# Side-chain changes in a minibinder against a RES family NAD+ phosphorylase

An arginine set among three prolines marks the binding site on the target, a RES family NAD+ phosphorylase from Paracoccaceae. It lies in a loop near the end of the sequence shown, which may be one domain of the protein. A 72-residue minibinder faced this loop with two helices. All structures and binding outcomes described here were predicted computationally rather than measured.

Target sequence: MPAVEAVADLRIWRILRASDLPRLMDGAHHPEGRFHHDGQPAFYCSPSPQAAGHAVAPYLRPGDGPRLLVPLRLTVAGLCDLRDPATLARLGLAGDETAVPWRPQRAAGLPATTWRASDAVRASGAPGMIYTARSAPDRWHLVLFAWNAGPGSAALAPAGPPRPFIAPG

Starting binder: MSEEERRRKVERLARQFFFNFRVVRPLYEALFSEDEAFRLLYDNFNDILEDHGLPSISEEEFREIYDRYMSQ

The two are predicted to dock like this:
Amino acid sequence: MPAVEAVADLRIWRILRASDLPRLMDGAHHPEGRFHHDGQPAFYCSPSPQAAGHAVAPYLRPGDGPRLLVPLRLTVAGLCDLRDPATLARLGLAGDETAVPWRPQRAAGLPATTWRASDAVRASGAPGMIYTARSAPDRWHLVLFAWNAGPGSAALAPAGPPRPFIAPG
Amino acid sequence: MSEEERRRKVERLARQFFFNFRVVRPLYEALFSEDEAFRLLYDNFNDILEDHGLPSISEEEFREIYDRYMSQ
Repeated sequence: MPAVEAVADLRIWRILRASDLPRLMDGAHHPEGRFHHDGQPAFYCSPSPQAAGHAVAPYLRPGDGPRLLVPLRLTVAGLCDLRDPATLARLGLAGDETAVPWRPQRAAGLPATTWRASDAVRASGAPGMIYTARSAPDRWHLVLFAWNAGPGSAALAPAGPPRPFIAPG
Repeated sequence: MSEEERRRKVERLARQFFFNFRVVRPLYEALFSEDEAFRLLYDNFNDILEDHGLPSISEEEFREIYDRYMSQ
């Protein structure tokens, strides 16, 4: 089990298409992503609007329609912090798995190296993990694997209205 | 940056901002007074300006923009 810290009570941010707003709490809809496969549940979010914008930027396409920036309140205990060397060692991780580009591996029919990290955290029973941004290691993000599902999961709720999002320049 | 260039960039961002706002405008009108909505949007727009390397604008300048787009 990951080390249990005091309950984290955080403001976090998610960017989504306006058309997806009714499914804000559903998490990722594609069966594969950076930290999920085979339809595993995953809720990707960021600690600031700027971090959220940077995380979504590679996925923006012309014609996608408007996107919204949504503030959420997160209450959770027991996140696995993959910035911590002791946590990495306990999970059998080298520490660079989260930085390997996952899309080229999947395009080549290979399992994503990033899944080694998320699968280890899921197997530990933690409701999610903290990881660093690939391009800016001083920024962190989180992904939740269990939310609003009772004890041991993260509690997520809206923390304010959705806001207009404009991609960073 | 010239003042003219700044104003053009601010206006381009404002057009995008209020275009995107249209999808949530009924929610804001249901939940907030006009003054509360103005304050939320002002803060959000200045955050966007900062992300684009632009100085914050005054409440007076944003009021002019806000009134123009919200009358449409």

Each candidate was made from the current lead, initially the starting binder, and compared with it.

## L41->M + D47->Y

The helix 2 changes L41->M + D47->Y ranked lower than the starting binder. Methionine lost leucine's faint contact with target P164, while tyrosine exchanged a marginal contact with target R163 for packing against target P49 and Q50. Binder N20 also lost contact with target P66.

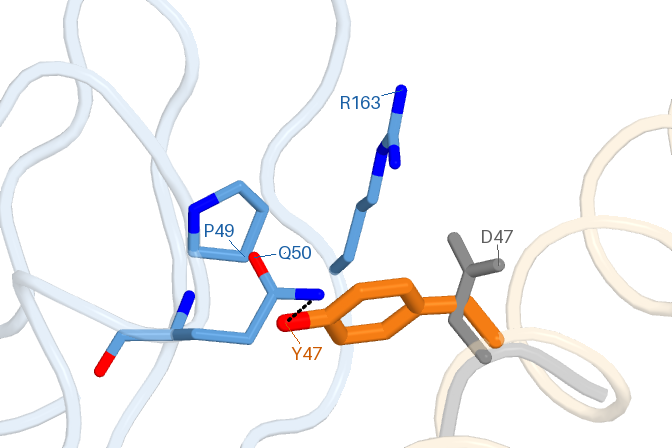
Binder D47->Y near target P49, Q50 and R163, with the old side chain gray, the new one orange and target residues blue. Only one of the repeated predictions is pictured each time, with dashes for its possible hydrogen bonds; the text counts only contacts that most of the models share.

## L13->I + I48->M

L13->I + I48->M was predicted to weaken binding greatly. The original residues, one on each helix, had both rested against target I166, and the candidate could not be placed reliably. Both replacements were hydrophobic, suggesting that shape mattered as well as nonpolar character.

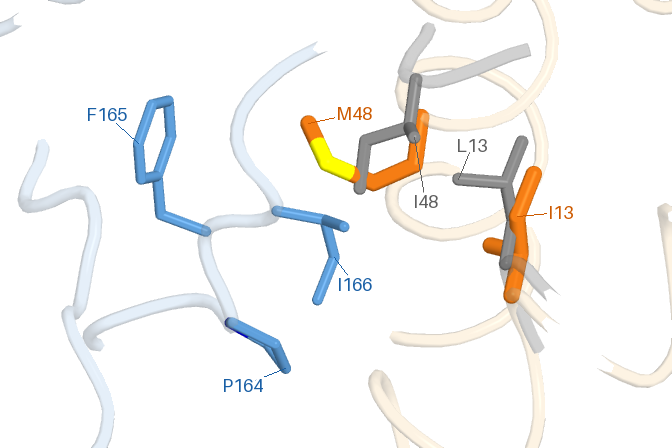
Binder L13->I + I48->M beside target P164, F165 and I166.

## F21->Y + L41->R

With F21->Y + L41->R, predicted affinity was far lower. Binder F21 on helix 1 had lain against target P164, with binder L41 grazing it, and no dependable complex emerged after the changes. A hydroxyl, a positive charge or their combination may have been costly beside this nonpolar ring.

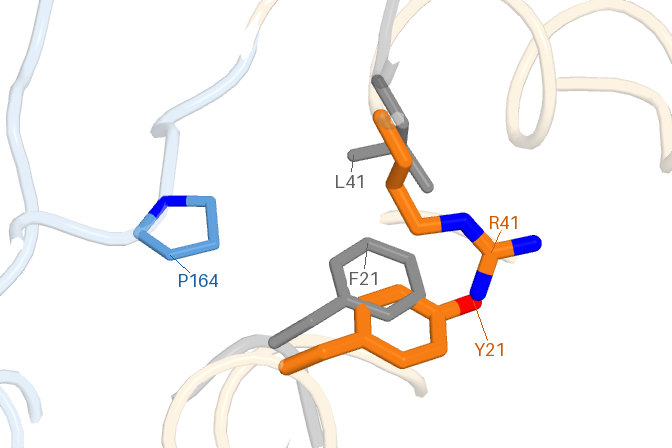
Binder F21->Y + L41->R around target P164.

## V23->A + D47->E

V23->A + D47->E outperformed the starting binder in silico and became the current lead. On helix 1, alanine met target P66, whereas valine had touched target A18 and L68. Binder F19 also reached that proline. Glutamate, one methylene longer than aspartate, formed a salt bridge with target R163. Either change could have supplied the gain.

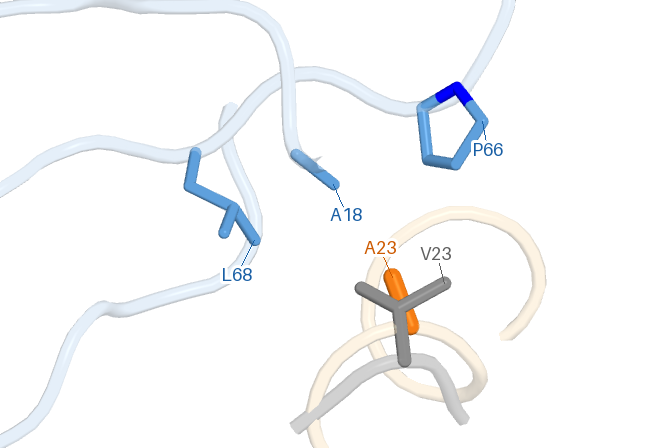
Binder V23->A with target A18, P66 and L68.

## L13->F + F21->Y

L13->F + F21->Y left the ranking essentially unchanged and was not kept. Phenylalanine engaged target I166 more fully, and tyrosine preserved the packing against target P164. Binder Q16 and F19 gained contacts while binder H52 lost its hold on target P168 and G169, perhaps an even trade.

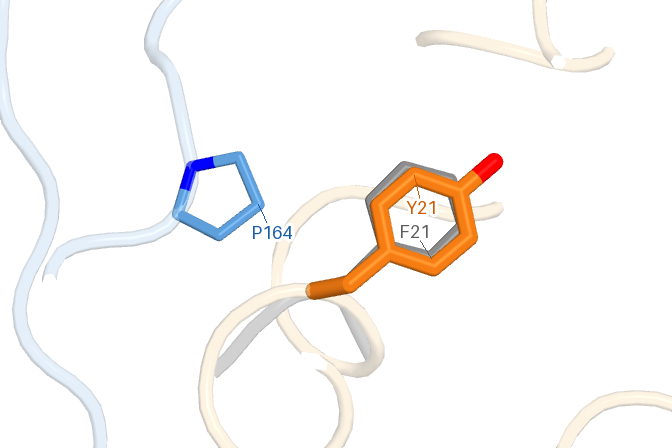
Binder F21->Y next to target P164.

## F19->Y + F32->Y

The candidate carrying F19->Y + F32->Y underperformed the current lead in silico. Binder position 32, in a loop, still touched target P161, but position 19 lost its contact with target P66. That loss offered a plausible, though unisolated, explanation.

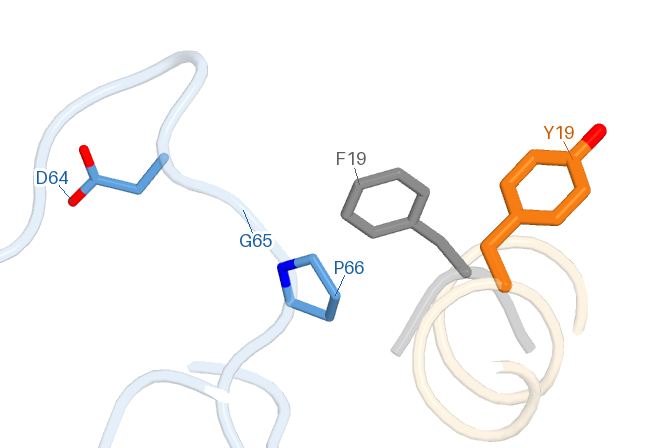
Binder F19->Y near target D64, G65 and P66.

## V24->E + Y28->K

V24->E + Y28->K, both on helix 1, ranked far lower. Valine had covered target L68, while tyrosine had leaned on target P161 and hydrogen-bonded to the backbone of target P162. The candidate had no reliable binding arrangement, probably because charges suited this nonpolar patch poorly.

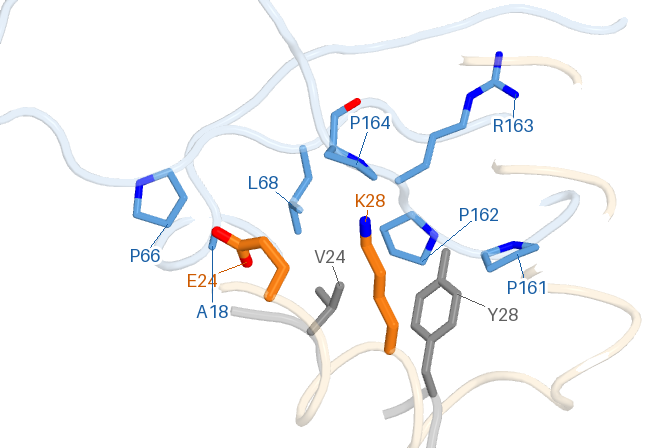
Binder V24->E + Y28->K with target A18, P66, L68 and P161 through P164.

## F18->W + A30->S

F18->W + A30->S was predicted to strengthen binding and was carried forward. Neither helix 1 position touched the target consistently, before or after. Binder F19 gained target G65, while binder N20 and H52 lost some contacts. These shifts did not explain the improvement.

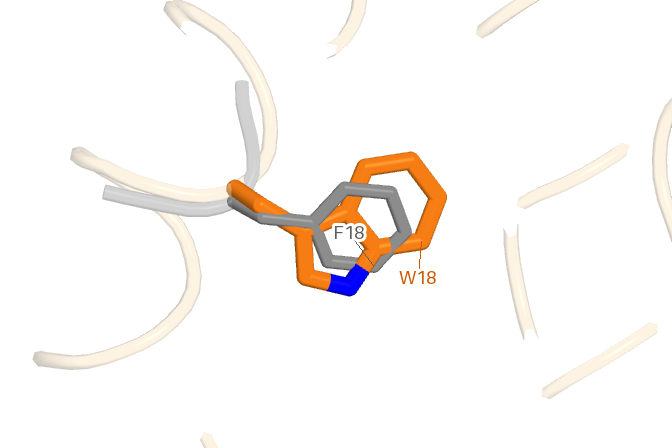
Binder F18->W, with no target residue close enough to be drawn.

## F17->M + N44->Y

Predicted affinity was higher with F17->M + N44->Y, which became the current lead. Methionine on helix 1 retained phenylalanine's contacts with target P164 and I166. On helix 2, asparagine had touched only target R163, whereas tyrosine spanned target L69, R163, P164 and I166 and hydrogen-bonded to the P164 backbone.

Binder Q16 gained packing against target I166 and a hydrogen bond to the backbone of target A167, and binder D51 bonded to that of target G169. A broad ring with a polar tip appeared well suited here, although the two changes were not separated.

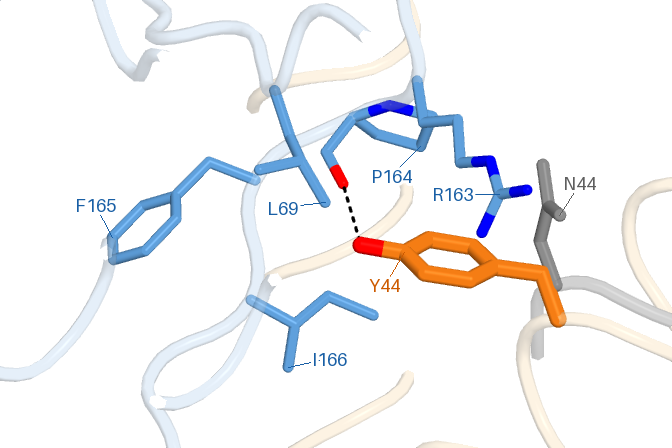
Binder N44->Y among target L69, R163, P164, F165 and I166.

## F21->Y + R22->K

F21->Y + R22->K ranked level with the current lead, which was retained. Tyrosine again maintained contact with target P164, and lysine on helix 1 gave up only a glancing contact with target P66. Tyrosine's repeated tolerance pointed to L41->R, alone or in combination, as the earlier liability.

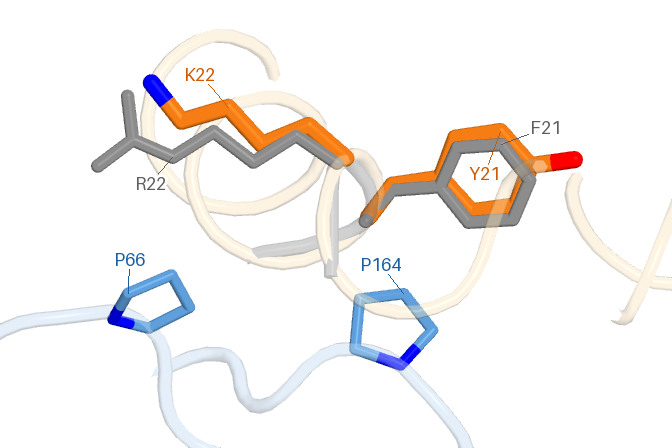
Binder F21->Y + R22->K with target P66 and P164.

## R22->Q + D51->M

Predicted binding was about the same after R22->Q + D51->M, and neither change was adopted. Glutamine settled against target P66, which arginine had only brushed. Methionine kept contact with target Q50 and traded the backbone hydrogen bond to target G169 for packing against target P168. Gains and losses may have balanced.

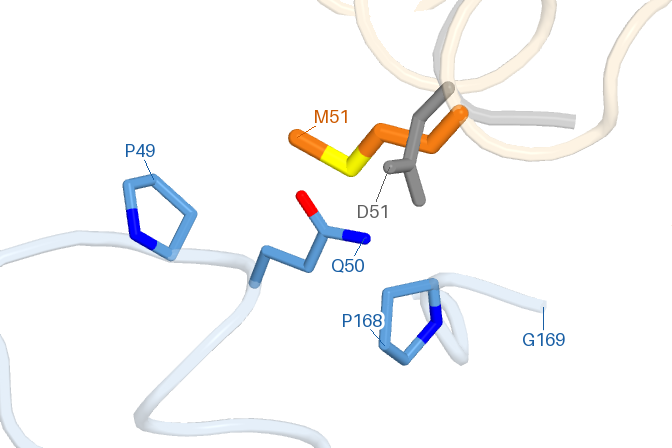
Binder D51->M near target P49, Q50, P168 and G169.

## Y28->M + E47->Y

Y28->M + E47->Y underperformed severely in silico. The changes removed both the tyrosine that engaged target P161 and P162 and the charge paired with target R163, leaving no trustworthy model of the complex. Both replacements of binder Y28 had thus accompanied large losses, though each came with another change.

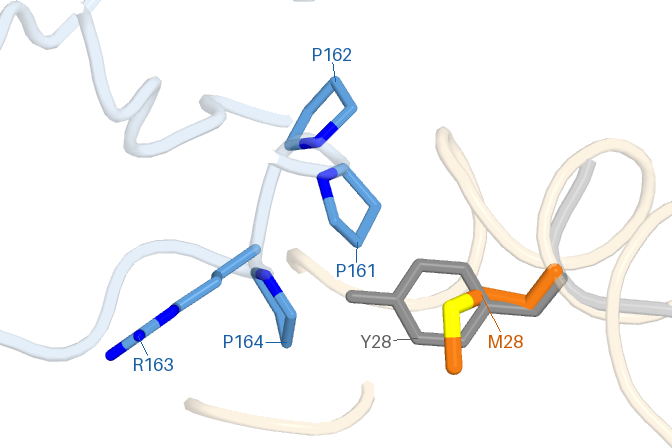
Binder Y28->M, overlaid on the earlier design's pose, with target P161, P162, R163 and P164.

## A23->I + H52->V

A much lower ranking followed A23->I + H52->V. Isoleucine kept target P66 and added target A18 and L68. Valine on helix 2 touched only target P168, losing histidine's hydrogen bonds to the backbone of target A167 and G169, and binder D51 also lost its bond. The missing polar contacts may have outweighed the added packing, or isoleucine may have crowded the interface.

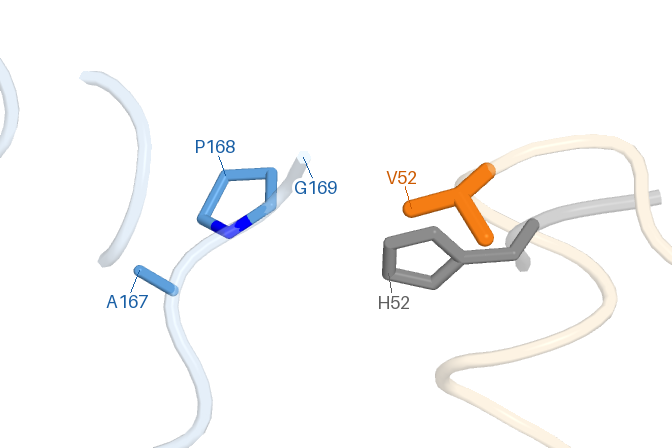
Binder H52->V beside target A167, P168 and G169.

## M17->V + F19->Y

M17->V + F19->Y was predicted to weaken binding. Valine still reached target P164 and I166. Tyrosine kept target G65 and bonded to the backbone of target D64, but again left target P66. Binder Y44 and H52 also lost some packing. The recurrence suggested that phenylalanine suited position 19 better.

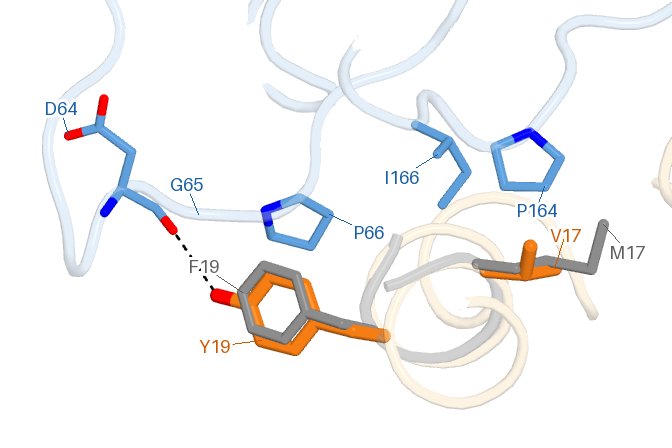
Binder M17->V + F19->Y with target D64, G65, P66, P164 and I166.

## Q16->M + Y44->I

Predicted affinity was lower for Q16->M + Y44->I. Methionine preserved packing against target I166 but lacked glutamine's bond to target A167. Isoleucine reduced tyrosine's broad footprint to target R163 alone, and binder D51 and H52 lost their bonds to target G169. Nonpolar packing seemed a poor substitute for these backbone hydrogen bonds.

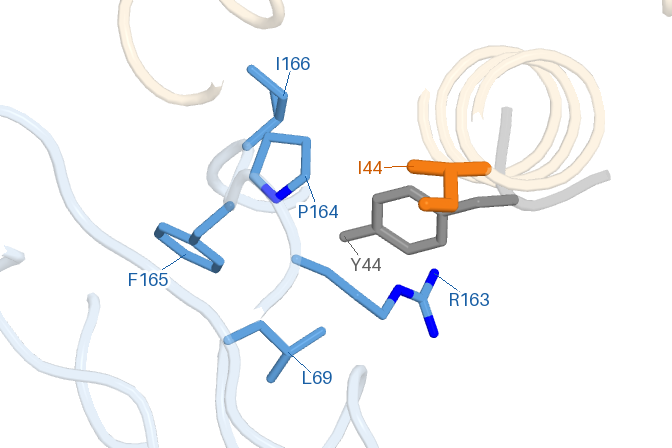
Binder Y44->I among target L69, R163, P164, F165 and I166.

## A23->G + E47->D

A23->G + E47->D roughly matched the current lead in silico and was not kept. Glycine only skimmed target A18, P66 and L68, and aspartate lost the salt bridge to target R163. The contacts did not explain this tolerance, which suggested that the bridge was dispensable here.

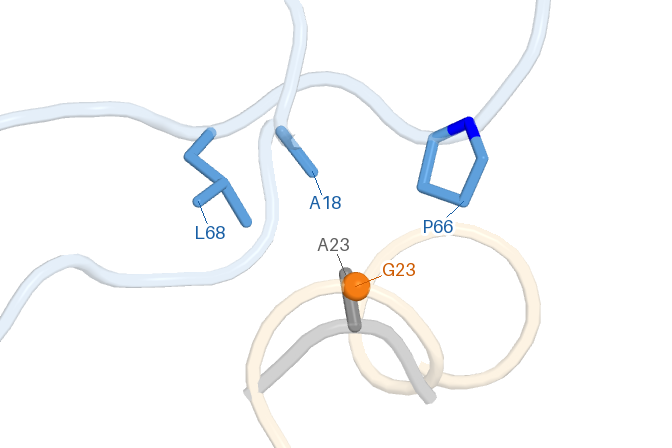
Binder A23->G near target A18, P66 and L68.

## The resulting design

The best design combined V23->A + D47->E, F18->W + A30->S and F17->M + N44->Y. It ranked far higher than the starting binder, and its interface was predicted with confidence.

Final binder: MSEEERRRKVERLARQMWFNFRAVRPLYESLFSEDEAFRLLYDYFNEILEDHGLPSISEEEFREIYDRYMSQ

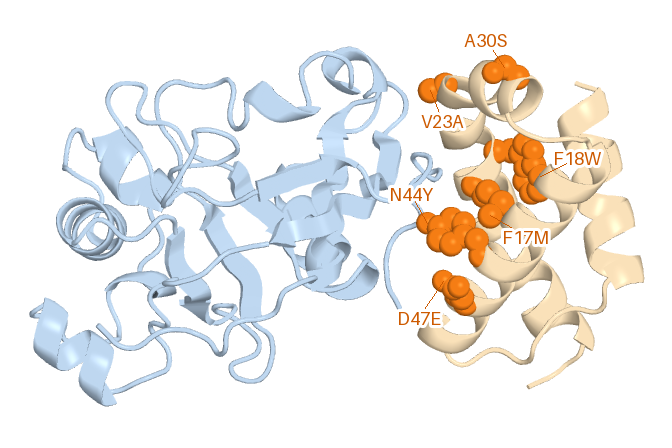
The final complex, with the target pale blue, the binder pale orange and side chains that differ from the start as orange spheres.

## What this target wants from a binder

The predictions favored nonpolar and aromatic cover for the target's proline-rich loop: binder M17, F21 and L41 around target P164, binder V24, Y28 and F32 along target P161 and P162, and binder I48 against target I166. Binder F19 and a small residue at position 23 suited target P66. They also favored side chains able to hydrogen-bond to the target backbone, namely binder Q16, N20, Y28, Y44 and H52, with Y44 adding broad packing.

Binder position 47 accepted either acidic residue, and position 21 tolerated tyrosine. Because changes came in pairs, individual liabilities remained inferences, but the predictions argued against charges at binder positions 24, 28 and 41, tyrosine at 19 or 47, reshaping 13 and 48 together, and aliphatic replacements for Y28, Y44 or H52.